Client: Which surface does my 63-residue minibinder cover? The target is a metallopeptidase domain-containing protein from Levilactobacillus.

Target sequence: MTTHRLKDLIRITSCFLALTLCLWGLPTAASAAPVIRTPHWGSWQTRTITYHYPGKSTYYRSIWRQAATQWNRTGAIRLKRVQRARHADVVVKTANVGMTYSGRTHYRYRPQKNGHVIVAAKATLNHKVLSTYRYTKQQRINVAAHEIGHAIGLGHSKCPKSVMHATNRHARVNRQDRLALKRAYKSQGS

Starting binder: MSWESIYAELDRIDELLAEPPREPASFRFLGVEITITEPGDDGSYSGTYFMFALDALRELLAR

Modelled complex:
């Protein structure tokens, strides 16, 4: 074996070994992938939160109920439907306006140093936008769940798979959304 | 306007809403005026979150 062939073999082997080690390094990068936490901005003073649907649509009543079910499955809080608005913490409803939003949450709070106390909220689905852009029922449930998420004290998440993602109508309540509720409500009674 | 610019503006909105100011503030986004906070008579404040149909619009325009 000539000296040139040995040097070439060592160089080829070293490049292949370096490439192999880089590929094996990819699992380290996957294990180091940052966890994107869903943020919270406030909480109700109890973990049982009441909601009322004043509309007459059985279709949208079912949408809001299924959206509330997504959050109730977390076990972190309990959304309970009530028959009268005066007993409701959150009012859930529809609008039919020419705006570009699919959903909206209007909220009131009292400022606190360590988190805001929510005192009222209204969550709205915009039927005109949802119908014009042909949202499926499941997508409308996901938007409703997103708006309820704001009404129970969550902000927008950068995680594409979080229901609290600012624009992704396909995402449902995920583990980071559940953990955010646990953080926001850790000091609250049942 | 680019999609990157739109999403960067959403990021700025999210930062404002995470720590809302105690004074009235609003801005415009996609033709909508968004109120960050608004004081009430009882020492409470109000604000609004929006979910925009941007993913649906983006899918439509990609066809």
């Amino acid at each position: 074996m000539t000296t040139h062939r040995l040097k070439d073999l060592i160089r080829i082997t070293s490049c292949f070994l370096a490439l192999t080690l880089c590929l094996w390094g990819l699992p380290t990068a996957a294990s180091a992938a940052p966890v994107i936490r869903t943020p919270h901005w406030g909480s109700w003073q109890t973990r049982t939160i009441t909601y009322h649907y004043p509309g007459k649509s059985t279709y949208y009543r079912s949408i809001w109920r299924q959206a509330a079910t997504q959050w109730n499955r977390t076990g972190a809080i309990r959304l309970k439907r009530v028959q009268r608005a005066r007993h409701a913490d959150v009012v859930v409803k529809t609008a039919n306006v020419g705006m570009t939003y699919s959903g909206r949450t209007h909220y009131r709070y009292r400022p606190q140093k360590n988190g805001h106390v929510i005192v009222a909220a209204k969550a709205t689905l915009n039927h005109k936008v949802l119908s014009t852009y042909r949202y499926t029922k499941q997508q409308r449930i996901n938007v409703a769940a997103h708006e309820i998420g704001h009404a129970i004290g969550l902000g927008h998440s950068k995680c594409p798979k979080s229901v609290m993602h600012a624009t992704n109508r396909h995402a449902r309540v995920n583990r980071q959304d559940r953990l955010a509720l646990k953080r926001a409500y850790k000091s609250q009674g049942s | 306007m680019s999609w990157e610019s739109i999403y960067a503006e959403l990021d700025r909105i999210d930062e404002l809403l995470a720590e809302p100011p105690r004074e009235p503030a609003s801005f415009r986004f996609l033709g909508v005026e968004i109120t960050i906070t608004e004081p009430g008579d009882d020492g409470s404040y109000s604000g609004t979150y929006f979910m925009f149909a941007l993913d649906a619009l983006r899918e439509l325009l990609a066809r």

Consultant: It covers the target strand from S102 to Y109 and the neighbouring helices and loops, including the area around H146 and H150. The binder's third strand pairs with that target strand, while its two helices reach the loops bearing K158 and R169. All structures here, and all verdicts on whether binding rises, falls or holds, are computed rather than measured. Each round changes the running best and is compared with it.

Client: The binder's P20, in a loop, rests against the target's H116. How would you characterise the impact of P20T on the bound state?

Consultant: The bound state is predicted to be greatly destabilised, so the starting design stays. No reliable pose emerges. Threonine may give up proline's rigidity without reaching anything that compensates.

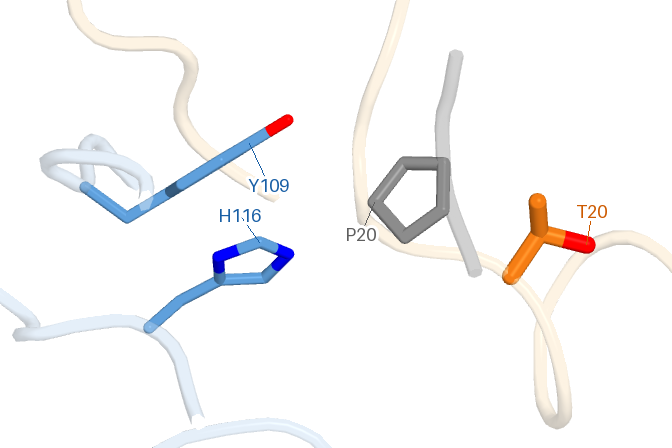
P20T laid onto the earlier pose near Y109 and H116, with the old side chain gray, the new one orange and target residues blue. Dashes in these pictures mark polar contacts in a single prediction; the text follows the consensus of the predictions, so the two can differ.

Client: D55, in the binder's second helix, forms a salt bridge with the target's R169. Would D55H hurt the binder's grip?

Consultant: Yes, it should weaken binding severely, and we drop it. The variant cannot be placed with confidence. Histidine is mostly neutral, so it probably cannot replace an acid opposite arginine.

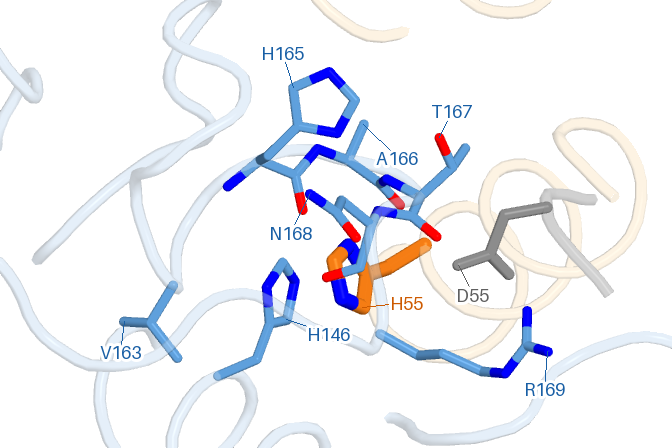
D55H laid onto the earlier pose, with target residues including T167, N168 and R169.

Client: Next door, the binder's L54 leans on the target's T167. Should I prioritize L54A when choosing which binders to make?

Consultant: No, deprioritize it; predicted binding falls. Alanine makes no lasting contact, presumably because it is too short to reach T167. The binder's Y7 newly meets the target's H165, apparently without making up the loss.

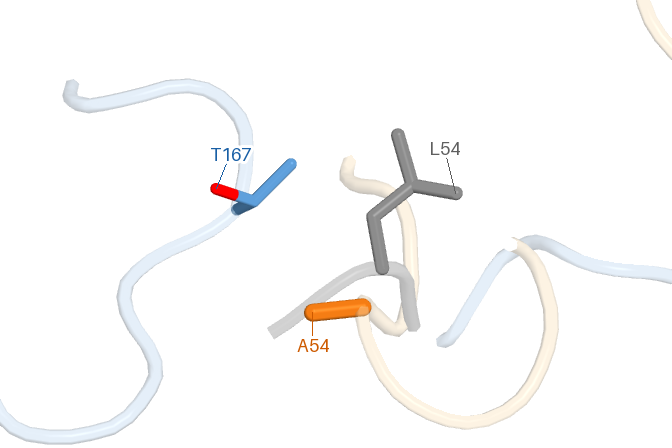
L54A beside the target's T167.

Client: T37, on the binder's second strand, hydrogen-bonds to the target's Y109. Does T37D reduce affinity?

Consultant: No, predicted affinity increases, and T37D joins the running best. Aspartate keeps the bond, and its charged carboxylate may be a better acceptor for the tyrosine hydroxyl. Elsewhere, the binder's S44 trades its hydrogen bond to the target's R108 for packing, and the binder's G47 loses a backbone bond to H106, so the contacts only partly explain the gain.

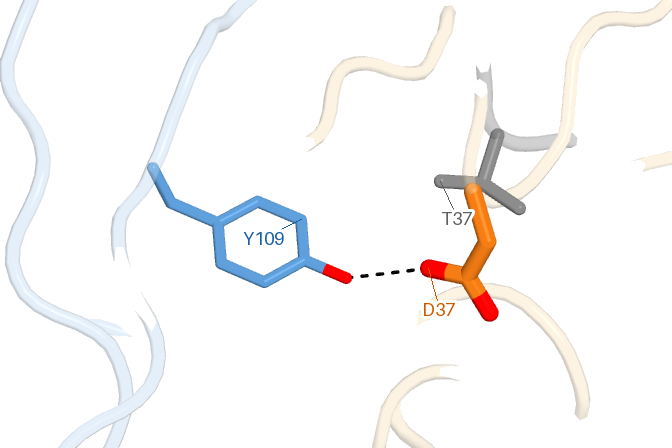
T37D beside the target's Y109.

Client: In the running best, E59 of the second helix hydrogen-bonds to the target's Y133 and lies against it. What does E59R do to the bound state?

Consultant: It is strongly destabilised in the prediction, so E59 stays. Arginine still touches Y133, but the hydrogen bond goes and the pose shifts. The binder's L30 and V32 lose hold of the target's T100 and Y101. Reversing the charge probably disrupts a region where the target already presents R169.

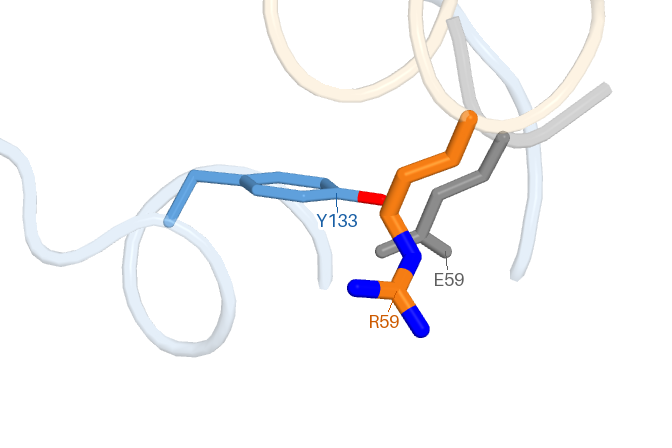
E59R beside the target's Y133.

Client: Back at the binder's D37, with its hydrogen bond to Y109, would D37W hurt the grip?

Consultant: Yes, it is expected to weaken binding, and we keep D37. Tryptophan packs against Y109, as the binder's P20 now does, but the hydrogen bond is gone. With threonine and aspartate both making that bond, the comparison suggests a polar partner matters more here than bulk.

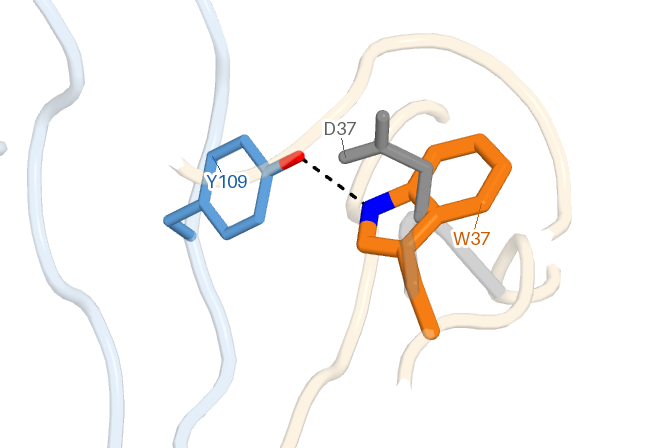
D37W beside the target's Y109.

Client: The binder's D55 now touches the target's Y133 as well as pairing with R169. Should I prioritize D55L?

Consultant: No, computed binding falls steeply, and it is set aside. As with histidine, there is no trustworthy pose. Leucine is close to aspartate in size and shape, which points to the missing charge as the likely cause.

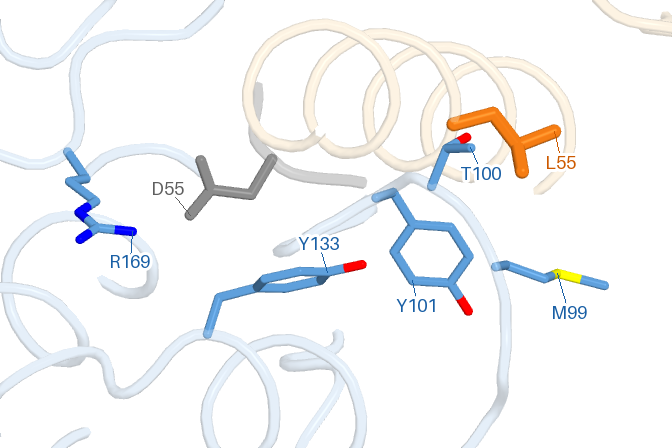
D55L laid onto the earlier pose, with target residues including T100, Y133 and R169.

Client: F50, on the binder's third strand, sits against the target's Y101 and R104, and its backbone bonds to H156. Does F50H reduce affinity?

Consultant: No, affinity seems to increase in the model, so F50H is carried forward with T37D. Histidine keeps the packing on Y101 and R104, though the bond to H156 goes, and the binder's S44 returns to hydrogen-bonding with R108. A smaller, more polar ring may suit these partly polar neighbours, but the contacts don't settle the reason.

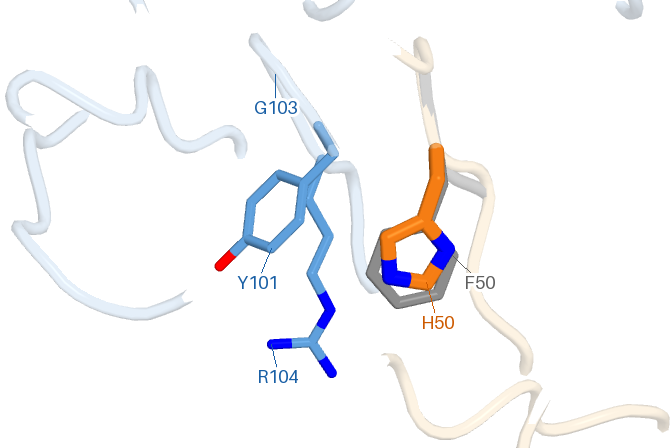
F50H with the target's Y101, G103 and R104.

Client: The binder's D55 still meets Y133 and R169. How would you characterise the impact of D55E?

Consultant: The modelled bound state is essentially unaltered, and the running best keeps aspartate. Glutamate preserves both the packing and the salt bridge. Set beside histidine and leucine, this suggests the position needs a negative charge but tolerates extra length.

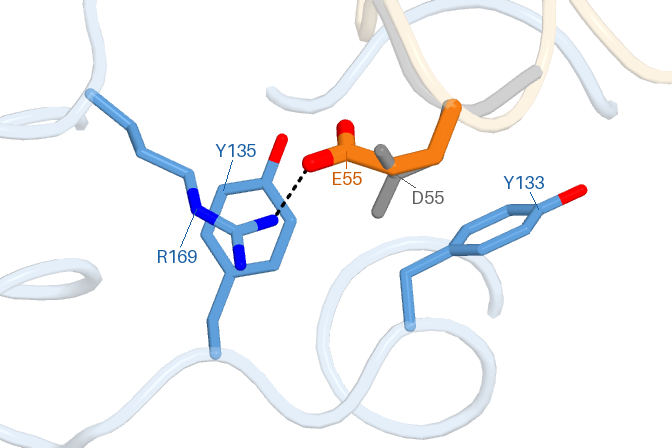
D55E with the target's Y133, Y135 and R169.

Client: The binder's Y45, on the third strand, pairs backbones with the target's Y109 and lies against both Y109 and P111. Would Y45D hurt the grip?

Consultant: Yes, it should weaken binding drastically, so Y45 remains. No dependable pose is found. Aspartate lacks a broad face to lay on those rings and is a poor strand former, so packing and pairing may fail together.

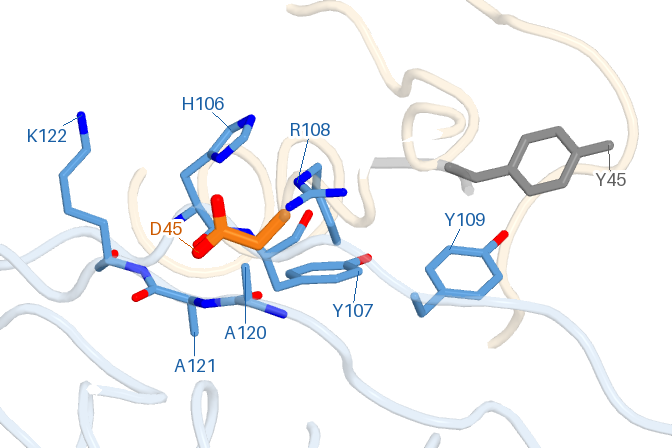
Y45D laid onto the earlier pose, with target residues including Y107, R108 and Y109.

Client: Returning to the binder's P20, which touches H116, should I prioritize P20R?

Consultant: There is no particular reason to; predicted binding is about unchanged, and proline stays. Arginine lies along the target's W41, Y107 and Y109, and its backbone bonds to H116, while the binder's Y49 loses touch with H156. Proline is therefore not essential. Arginine's reach to those aromatic rings may repay the lost rigidity in a way that short threonine cannot.

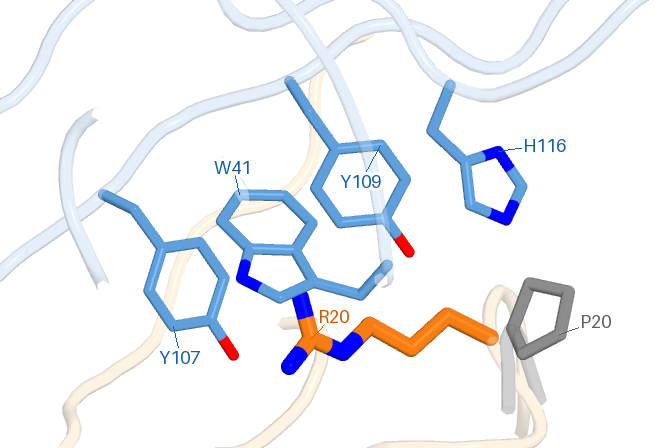
P20R with the target's W41, Y107, Y109 and H116.

Client: E15, in the binder's first helix, has no persistent contact with the target. Does E15D reduce affinity?

Consultant: No, computed affinity seems steady, and the change is not kept. Aspartate makes no lasting contact either. Shortening an acid that does not engage the target probably matters little.

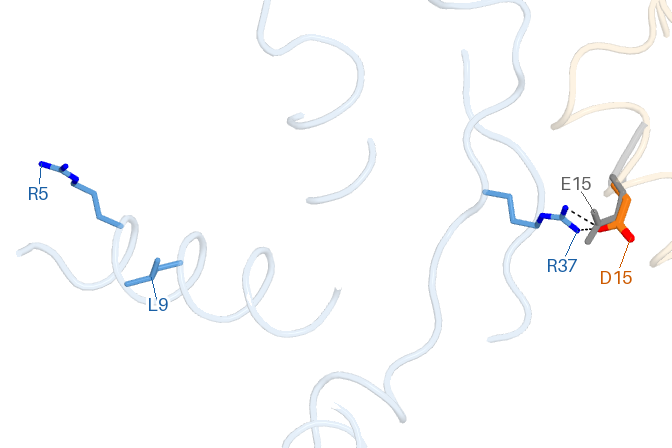
E15D with the target's R5, L9 and R37.

Client: G47, in the binder's third strand, pairs backbones with the target's Y107. How does G47F affect the bound state?

Consultant: It is predicted to be heavily destabilised, so glycine stays. Phenylalanine keeps the pairing and packs on Y107, and the binder's D14 and P20 gain contacts. However, its D37 loses the bond to Y109, S46 leaves R108, and L30 loses its bond to T100. The ring probably crowds a close fit, so added contacts need not mean a better design.

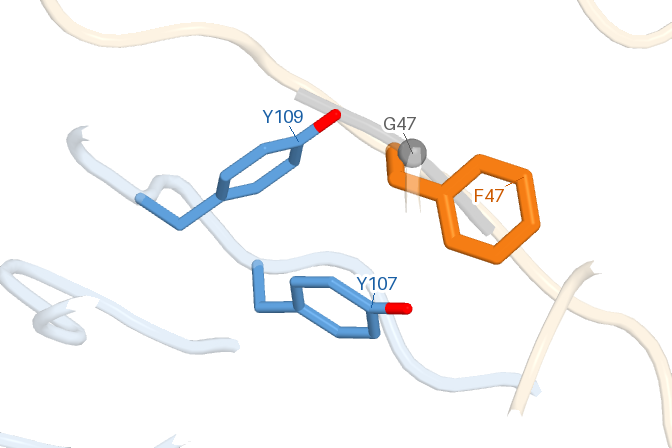
G47F with the target's Y107 and Y109.

Client: F52, at the end of that binder strand, rests on the target's T100. Would F52L hurt the grip?

Consultant: Yes, modelled binding weakens sharply, and we keep F52. The binder adopts a different pose, with leucine against the target's I12 and F16 and pairing backbones with A166. The binder's D11 and D14 lose their links to K158 and H156. The aromatic ring may help hold the original arrangement, though its contact with T100 alone hardly explains so large an effect.

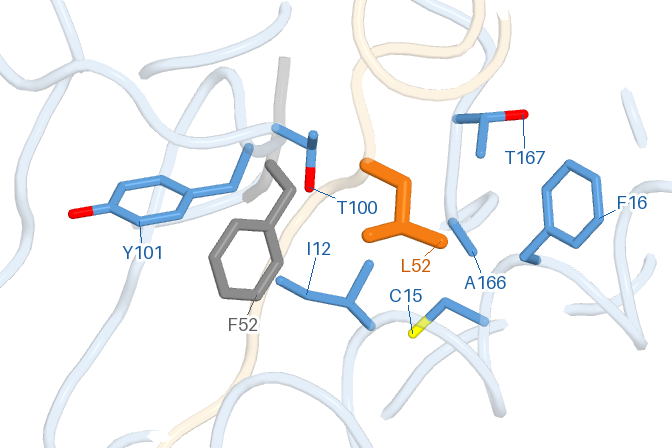
F52L with target residues including I12, F16, T100 and A166.

Client: A18, in the binder's first helix, only grazes the target's W41. Should I prioritize A18R?

Consultant: Yes, prioritize it; predicted binding rises, and it joins T37D and F50H in the running best. Arginine packs against the target's P39. No salt bridge appears, so the benefit probably comes from a long side chain reaching surface that alanine leaves uncovered.

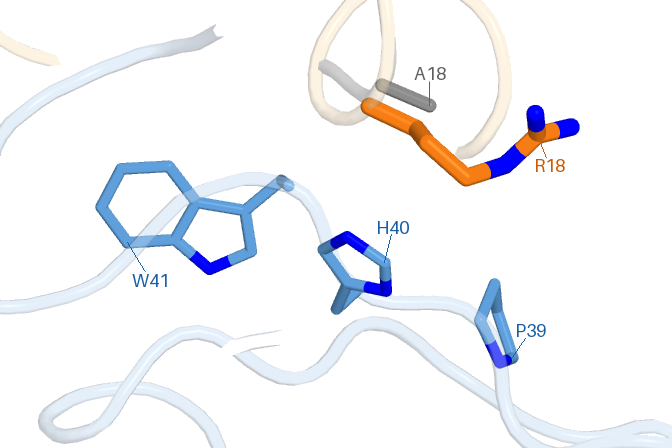
A18R with the target's P39, H40 and W41.

Client: The binder's Y49, on the third strand, pairs backbones with the target's T105 and nestles among W41, Y107, H150, G155 and H156. Does Y49F reduce affinity?

Consultant: Yes, predicted affinity decreases, so tyrosine stays. Phenylalanine keeps the pairing and the contacts with W41, Y107 and H150, but no longer reaches G155 or H156. The binder's D37 gains contacts with Y107 and Y109, while its R22 leaves P111. The hydroxyl seems to help fill the far end of this pocket.

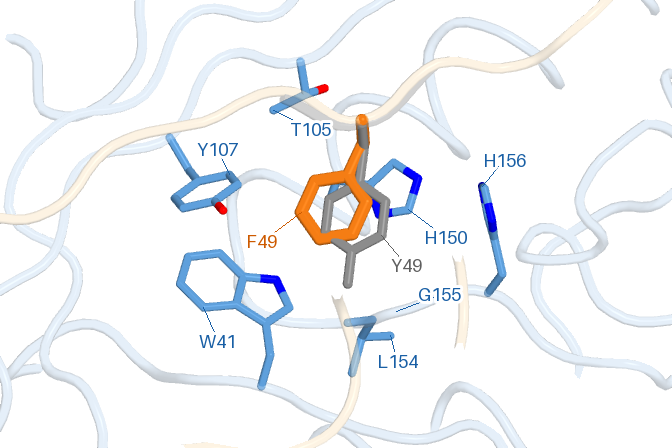
Y49F with target residues including W41, Y107, H150, G155 and H156.

Client: Which design comes out best overall?

Consultant: The one carrying A18R/T37D/F50H, which is predicted to bind far better than the start, with a confidently modelled interface.

Final binder: MSWESIYAELDRIDELLREPPREPASFRFLGVEITIDEPGDDGSYSGTYHMFALDALRELLAR

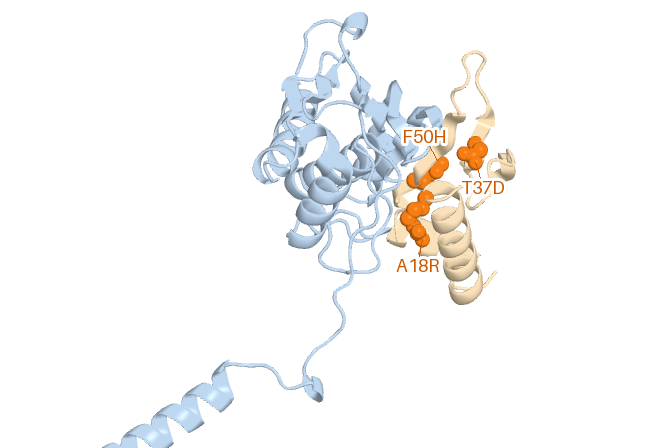
The whole final complex, with the target pale blue, the binder pale orange and the side chains that differ from the start as orange spheres.

Client: What does this target want from a binder?

Consultant: The predictions favor a strand, binder positions 45 to 52, paired closely with the target's S102 to Y109. Along it they favor tyrosine at 45 against Y109 and P111, glycine at 47, tyrosine at 49 in the pocket by H150, histidine over phenylalanine at 50, and phenylalanine at 52. The binder's M51 reaches V143 and H146, and its D11 and D14 meet K158 and H156, but these positions are untested.

Around the strand, they favor aspartate at binder position 37 for Y109, arginine at 18 to reach P39, leucine at 54 against T167, either acid at 55 for R169, and glutamate at 59 for Y133. Position 20 accepts proline or arginine, and 15 either acid. They argue against bulk at 37 or 47, trimming the side chains at 45, 49, 52 or 54, threonine at 20, and losing the negative charge at 55 or reversing it at 59.